# Tuning an antibody Fv against an IreB family phosphoprotein

The target is an IreB family regulatory phosphoprotein from an Oscillospiraceae bacterium.

Target sequence: MDRTMTFSLAKRKDEEIRNTVKEVYKSLSEKNYNAVNQIVGYILSEDPTYITTHNSARVLMSRLDRDDVLQAMVNFFVSDAE

Starting Fv, numbered sequentially along each chain: VH: QVQLQESGPGLVKPSETLSLTCTVSGGSIGKLFSLWGWIRQPPGKGLEWIGSILYDGETQYNPSLKSRVTISVDTSKNQFSLKMNSMTAADTAVYYCARLYLFLVETSPPILIIYIKYWGQGTLVTVSS VL: QSALTQPPSVSGAPGQRVAISCTGSSASINAYVAVHWYQQLPRTAPKLLIYGNNVRASGVPDRFSGSQSGTSASLVITGLQPEDEADYFCQSYDLSLDALVFGTGTKVTVL

All structures and binding outcomes here are computed predictions, not assay results.

## Trial 1

Heavy-chain Phe33→Gly removes a CDR-H1 ring lying against target Leu9, Arg12, Lys13 and Glu16. Heavy-chain Tyr101→Phe alters a CDR-H3 residue hydrogen-bonded to target Asp65 and Asp67.

The pair is predicted to impair binding, so the starting design stays. Gly33 only grazes Lys13, and Phe101 loses the hydrogen bonds. Either loss could outweigh new polar contacts from CDR-H2.

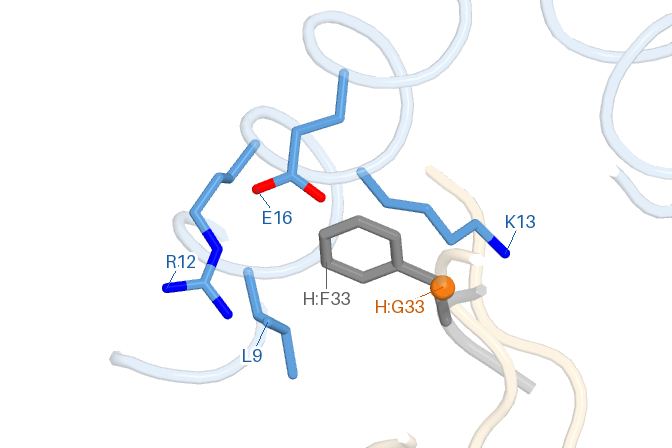
Heavy-chain Phe33→Gly near target Leu9, Arg12, Lys13 and Glu16, with the old side chain gray, the new orange and the target blue. Throughout, dashed lines are the polar contacts of just the one model drawn; the text follows the consensus of the predictions, so the two can differ.

## Trial 2

In CDR-H3, heavy-chain Phe103→Leu replaces a ring resting on target Gln71, and Pro110→Asn replaces a residue brushing target Phe7.

Predicted binding is about unchanged, and neither mutation is kept. Both new residues make only glancing contact, suggesting that the original contacts are not essential.

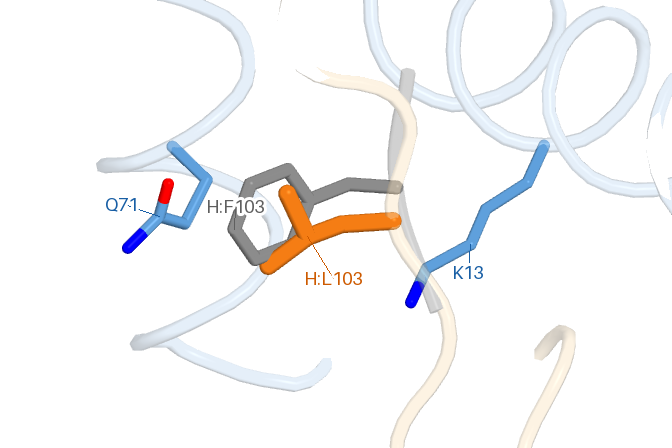
Heavy-chain Phe103→Leu near target Lys13 and Gln71.

## Trial 3

Heavy-chain Leu102→Tyr and Leu112→Gln change two CDR-H3 leucines. The first sits against target Thr6, Leu9 and Ala10, the second against Thr6 and Phe7.

Together they are predicted to boost binding, giving the best design so far. Tyr102 covers target Leu9, Ala10 and Lys13, keeping its backbone hydrogen bond to Lys13. Gln112 still meets Phe7 and adds hydrogen bonds to Thr4 and the Met1 backbone. An amide plausibly suits this polar edge better than leucine, though the tyrosine may share the credit.

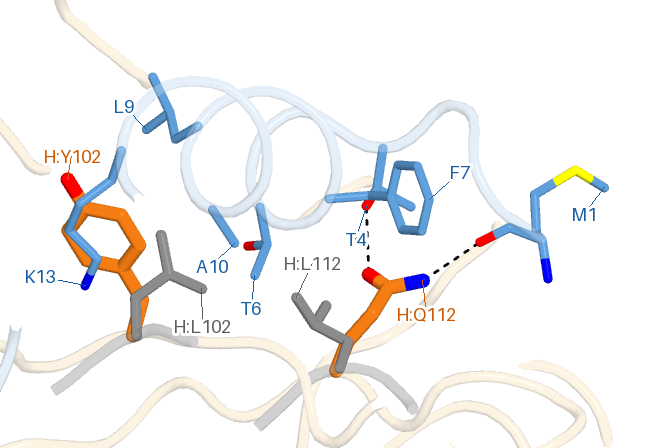
Heavy-chain Leu102→Tyr and Leu112→Gln among target Met1, Thr4, Thr6, Phe7, Leu9, Ala10 and Lys13.

## Trial 4

Light-chain Tyr93→His and Asp98→Ile both fall in CDR-L3. Tyr93 touches target Thr4 and hydrogen-bonds to Thr6, while Asp98 touches Thr4 and hydrogen-bonds to the Met5 backbone.

By the model, this variant is less likely to bind, and it is dropped. His93 preserves the Thr6 bond, but Ile98 has no lasting contact. Its side chain cannot accept a hydrogen bond, making it the likelier cause.

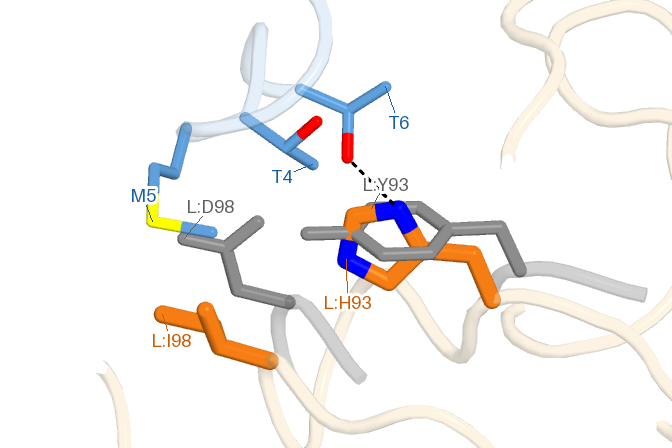
Light-chain Tyr93→His and Asp98→Ile beside target Thr4, Met5 and Thr6.

## Trial 5

Heavy-chain Phe103→Tyr adds a hydroxyl to the ring on target Gln71. Heavy-chain Leu104→His replaces a side chain nestled against target Phe7, Ala10 and Lys11.

Binding is predicted to be far worse, so both are discarded. Tyr103 keeps its contact, but His104 turns toward target Asp14 and Asn75. Its hydrogen bond to Asp14 probably cannot repay the lost nonpolar packing.

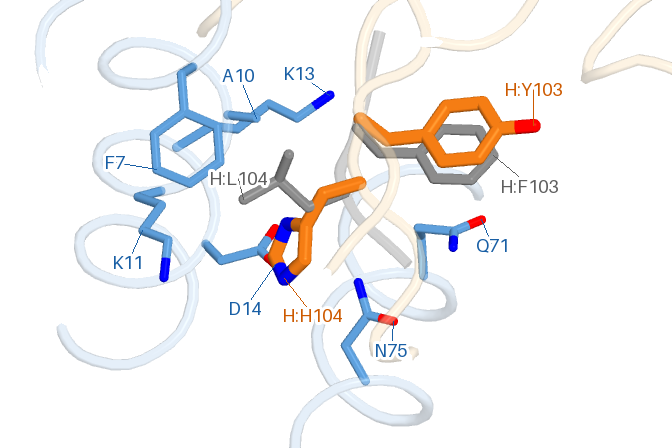
Heavy-chain Leu104→His and Phe103→Tyr near target Phe7, Ala10, Lys11, Asp14, Gln71 and Asn75.

## Trial 6

Heavy-chain Phe103→Val and Leu104→Arg revisit the residues facing target Gln71 and the Phe7, Ala10 and Lys11 patch.

The pair is predicted to diminish binding sharply and is set aside. No reliable bound arrangement emerges, so contacts cannot explain the result, though arginine seems poorly matched to a greasy patch bordered by lysine.

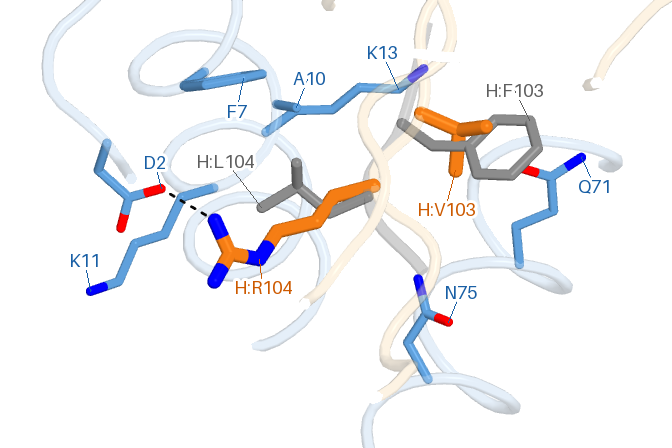
Heavy-chain Leu104→Arg and Phe103→Val near target Phe7, Ala10, Lys11, Gln71 and Asn75.

## Trial 7

Heavy-chain Tyr101→Arg replaces a residue touching target Asp65 and Asp67. Heavy-chain Glu106→Tyr removes a carboxylate that pairs with target Lys11 but also lies near the like-charged Asp14.

This combination is predicted to improve binding and becomes the best design so far. Arg101 forms a salt bridge with target Asp68, despite approaching the positive Lys13. Tyr106 lies against Lys11, Asp14 and Asn75 and hydrogen-bonds to Asp14. Both mutations plausibly suit the target's acidic residues, one adding attraction and the other removing repulsion.

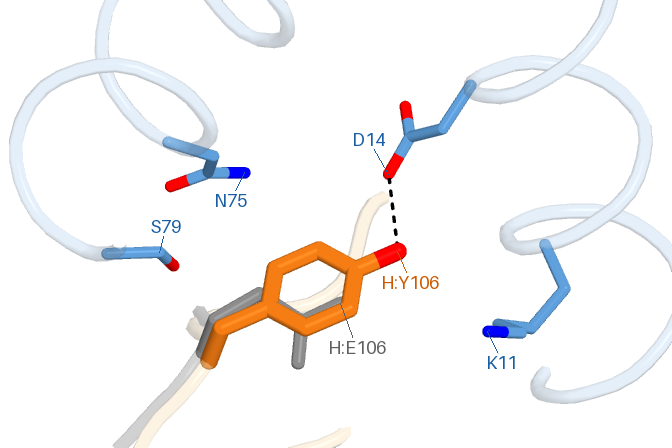
Heavy-chain Glu106→Tyr near target Lys11, Asp14, Asn75 and Ser79.

## Trial 8

Heavy-chain Phe103→Ile and Leu104→Arg join light-chain Tyr93→Asp. The original residues contact target Gln71, the Phe7 patch, and Thr4 and Thr6, respectively.

The variant is much less likely to bind, by the model, and is dropped. Ile103 retains Gln71 and Asp93 retains the Thr6 bond. Arg104 forms a salt bridge with target Asp2 but abandons Phe7 and Ala10, again suggesting that a polar contact cannot replace this packing.

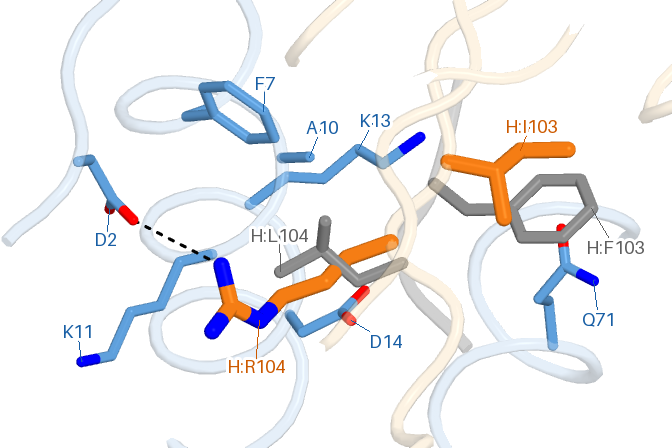
Heavy-chain Leu104→Arg and Phe103→Ile near target Asp2, Phe7, Ala10, Lys11 and Gln71.

## Trial 9

Heavy-chain Thr59→Ile changes a CDR-H2 residue skimming target Met5, and light-chain Asp98→Ile removes the partner of the Met5 backbone.

The result is predicted to bind worse and is not kept. Neither isoleucine holds a contact. As in trial 4, heavy-chain Gln112 also loses its bond to target Met1, so Asp98 may help steady the target's N-terminus.

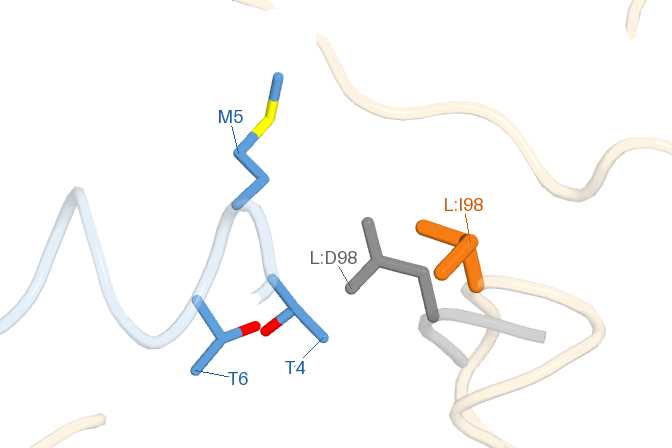
Light-chain Asp98→Ile beside target Thr4, Met5 and Thr6.

## Trial 10

Heavy-chain Leu104→Phe enlarges the residue on the target's Phe7 patch, and heavy-chain Tyr106→Leu removes the hydrogen-bond partner of target Asp14. Light-chain Tyr93→Trp changes the ring beside target Thr4 and Thr6.

The trio is predicted to impair binding severely and is rejected. Phe104 still covers the patch, but Leu106 shifts toward target Val78 and Ser79, and Trp93 scarcely reaches the threonines. The lost hydrogen bonds or the extra bulk could be responsible.

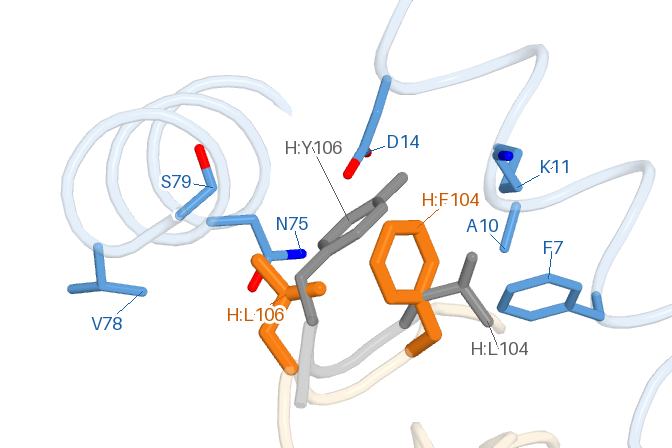
Heavy-chain Leu104→Phe and Tyr106→Leu near target Phe7, Ala10, Lys11, Asp14, Val78 and Ser79.

## Trial 11

Heavy-chain Tyr102→Gly and Tyr106→Asn remove the rings covering target Leu9, Ala10 and Lys13, and Lys11, Asp14 and Asn75, respectively.

Predicted binding falls steeply, and both tyrosines stay. The model finds no dependable placement for the variant. Lost surface and a floppier CDR-H3 are possible reasons.

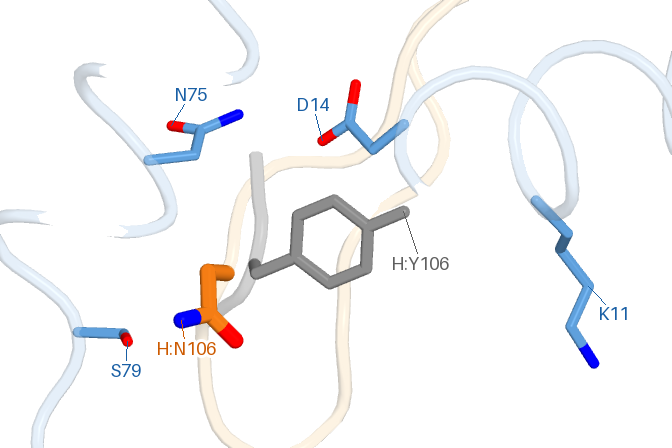
Heavy-chain Tyr106→Asn near target Lys11, Asp14, Asn75 and Ser79.

## Trial 12

Heavy-chain Phe103→Met changes the contact with target Gln71, alongside light-chain Asp98→Ile at target Thr4 and Met5.

These mutations are predicted to diminish binding and are dropped. Met103 still reaches Gln71, whereas Ile98 again disengages and heavy-chain Gln112 loses its bond to target Met1. The recurring pattern implicates Ile98, although it is never tested alone.

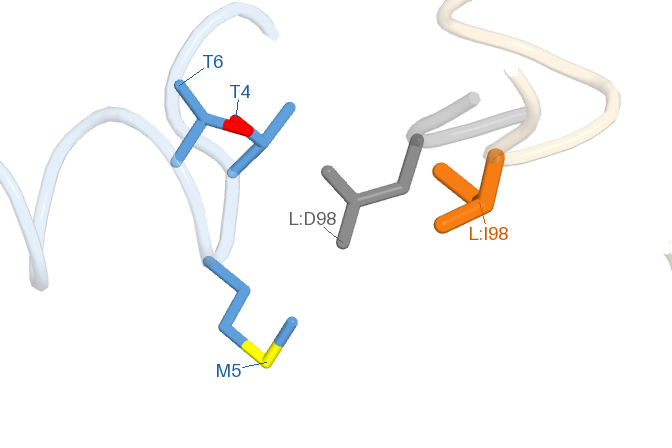
Light-chain Asp98→Ile beside target Thr4, Met5 and Thr6.

## Trial 13

Heavy-chain Lys117→His alters a CDR-H3 residue salt-bridged to target Asp67. Light-chain Tyr93→Leu removes the hydroxyl bonded to target Thr6.

The variant is predicted to bind about as well, and the best design so far stands. His117 has no stable contact and Leu93 touches only target Thr4, so both polar interactions appear dispensable.

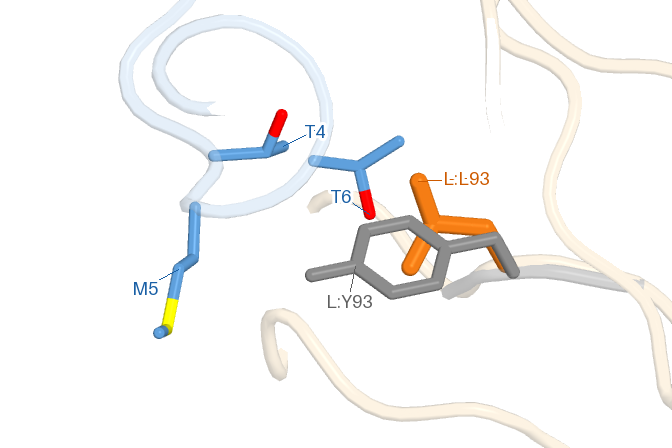
Light-chain Tyr93→Leu beside target Thr4, Met5 and Thr6.

## Trial 14

Heavy-chain Gln112→Met replaces the amide bonded to target Met1 and Thr4, and heavy-chain Ile114→Arg replaces a residue against target Thr6. Light-chain Leu95→Met changes a contact with target Met1.

By the model, binding becomes far less likely, so none is kept. Met112 meets target Thr6, Phe7 and Ala10 without the hydrogen bonds, Arg114 only brushes Thr6, and Met95 loses contact. A looser hold on the target's N-terminus is the likely cost.

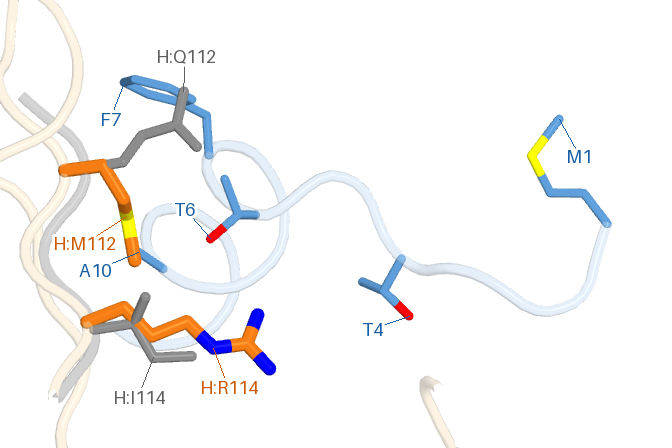
Heavy-chain Gln112→Met and Ile114→Arg near target Met1, Thr4, Thr6, Phe7 and Ala10.

## Trial 15

In CDR-H2, heavy-chain Leu54→Ile reshapes a contact with target Leu9, and Asp56→Gln neutralizes a residue with no regular target partner. Light-chain Tyr93→Leu again replaces the ring beside target Thr4 and Thr6.

The variant is predicted to bind better and becomes the best design so far. Ile54 stays on Leu9, Gln56 remains unengaged, and Leu93 grazes the threonines. Nearby, heavy-chain Leu32, Phe33 and Glu58 gain contacts with target Glu16, Leu9 and Met5, respectively. The mutated residues' own contacts do not explain the gain, which may reflect better seating of their neighbors.

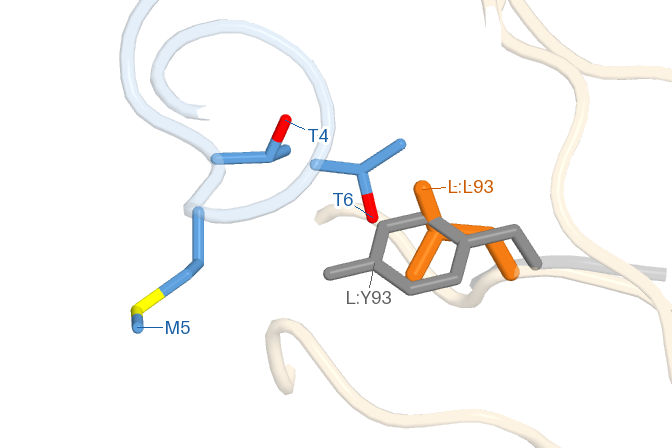
Light-chain Tyr93→Leu beside target Thr4, Met5 and Thr6.

## Trial 16

Heavy-chain Lys31→Asp reverses the charge of a CDR-H1 residue hydrogen-bonded to the target's Ser62 backbone. Heavy-chain Glu58→Phe replaces a CDR-H2 residue that touches target Met5 and pairs with Arg12.

The pair is predicted to impair binding heavily and is discarded. The docking is too uncertain to assign contacts, but Asp31 cannot donate lysine's hydrogen bond, and Phe58 cannot form a salt bridge.

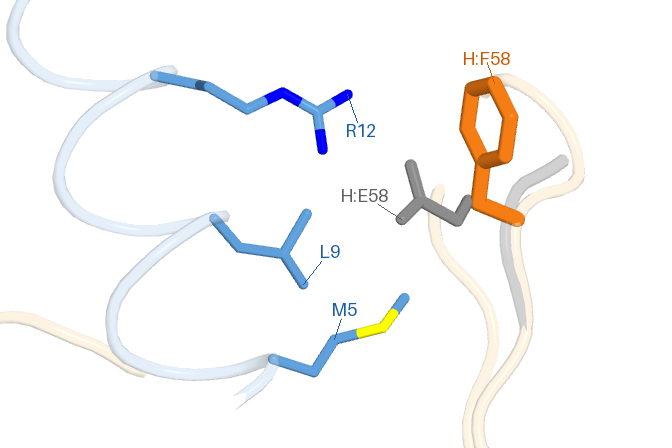
Heavy-chain Glu58→Phe, laid onto the earlier design's pose, near target Met5, Leu9 and Arg12.

## Trial 17

Heavy-chain Lys31→Trp replaces the partner of target Ser62, and Phe33→Gln replaces the ring against target Leu9, Arg12, Lys13 and Glu16.

This variant is predicted to bind far worse and is not kept. No trustworthy complex emerges, though trials 1 and 16 also suggest that these CDR-H1 side chains matter.

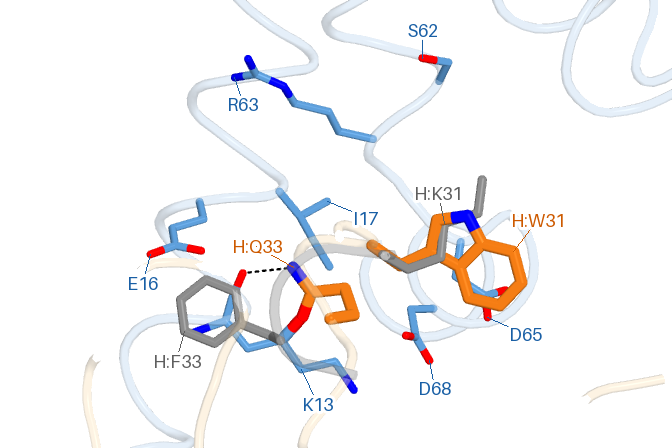
Heavy-chain Phe33→Gln and Lys31→Trp near target Lys13, Glu16, Ile17, Ser62, Arg63 and Asp65.

## What the predictions favor

The best design overall comes from trial 15. It carries heavy-chain Leu54→Ile, Asp56→Gln, Tyr101→Arg, Leu102→Tyr, Glu106→Tyr and Leu112→Gln, plus light-chain Tyr93→Leu. It is predicted to bind far better than the start, with a confidently modelled interface.

Final sequence: VH: QVQLQESGPGLVKPSETLSLTCTVSGGSIGKLFSLWGWIRQPPGKGLEWIGSIIYQGETQYNPSLKSRVTISVDTSKNQFSLKMNSMTAADTAVYYCARLRYFLVYTSPPIQIIYIKYWGQGTLVTVSS VL: QSALTQPPSVSGAPGQRVAISCTGSSASINAYVAVHWYQQLPRTAPKLLIYGNNVRASGVPDRFSGSQSGTSASLVITGLQPEDEADYFCQSLDLSLDALVFGTGTKVTVL

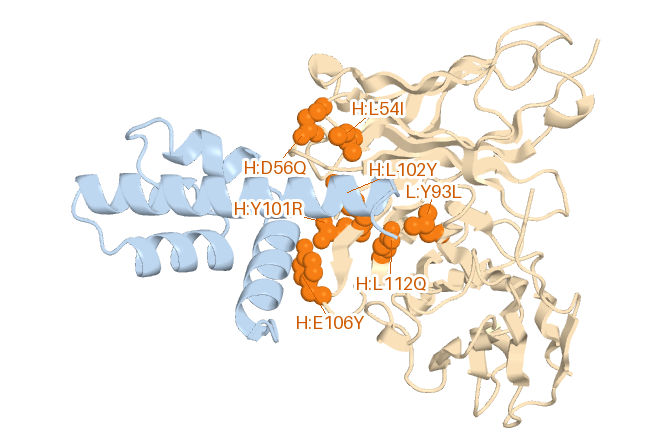
The final complex, with the target pale blue, the binder pale orange and side chains that differ from the start as orange spheres.

Every mutation is tested in combination, so single-position preferences are inferences. Along the target helix from Phe7 to Glu16, the predictions favor nonpolar cover: rings at heavy-chain 33 and 102, and leucine at 104.

Around that core, they favor matched polar partners. Heavy-chain Arg99 and Arg101 meet the acidic patch at target Asp65 and Asp68, Tyr106 bonds to Asp14, Glu58 pairs with Arg12, and Lys31 reaches the Ser62 backbone. Heavy-chain Gln112 and light-chain Asp98 hold the target's N-terminus. Heavy-chain 103 and 117 and light-chain 93 appear more tolerant.

The changes to avoid are polar or charged residues at heavy-chain 104, loss of the rings on the helix, an acid beside target Asp14, and nonpolar replacements for the side chains that hydrogen-bond to the target's N-terminal backbone.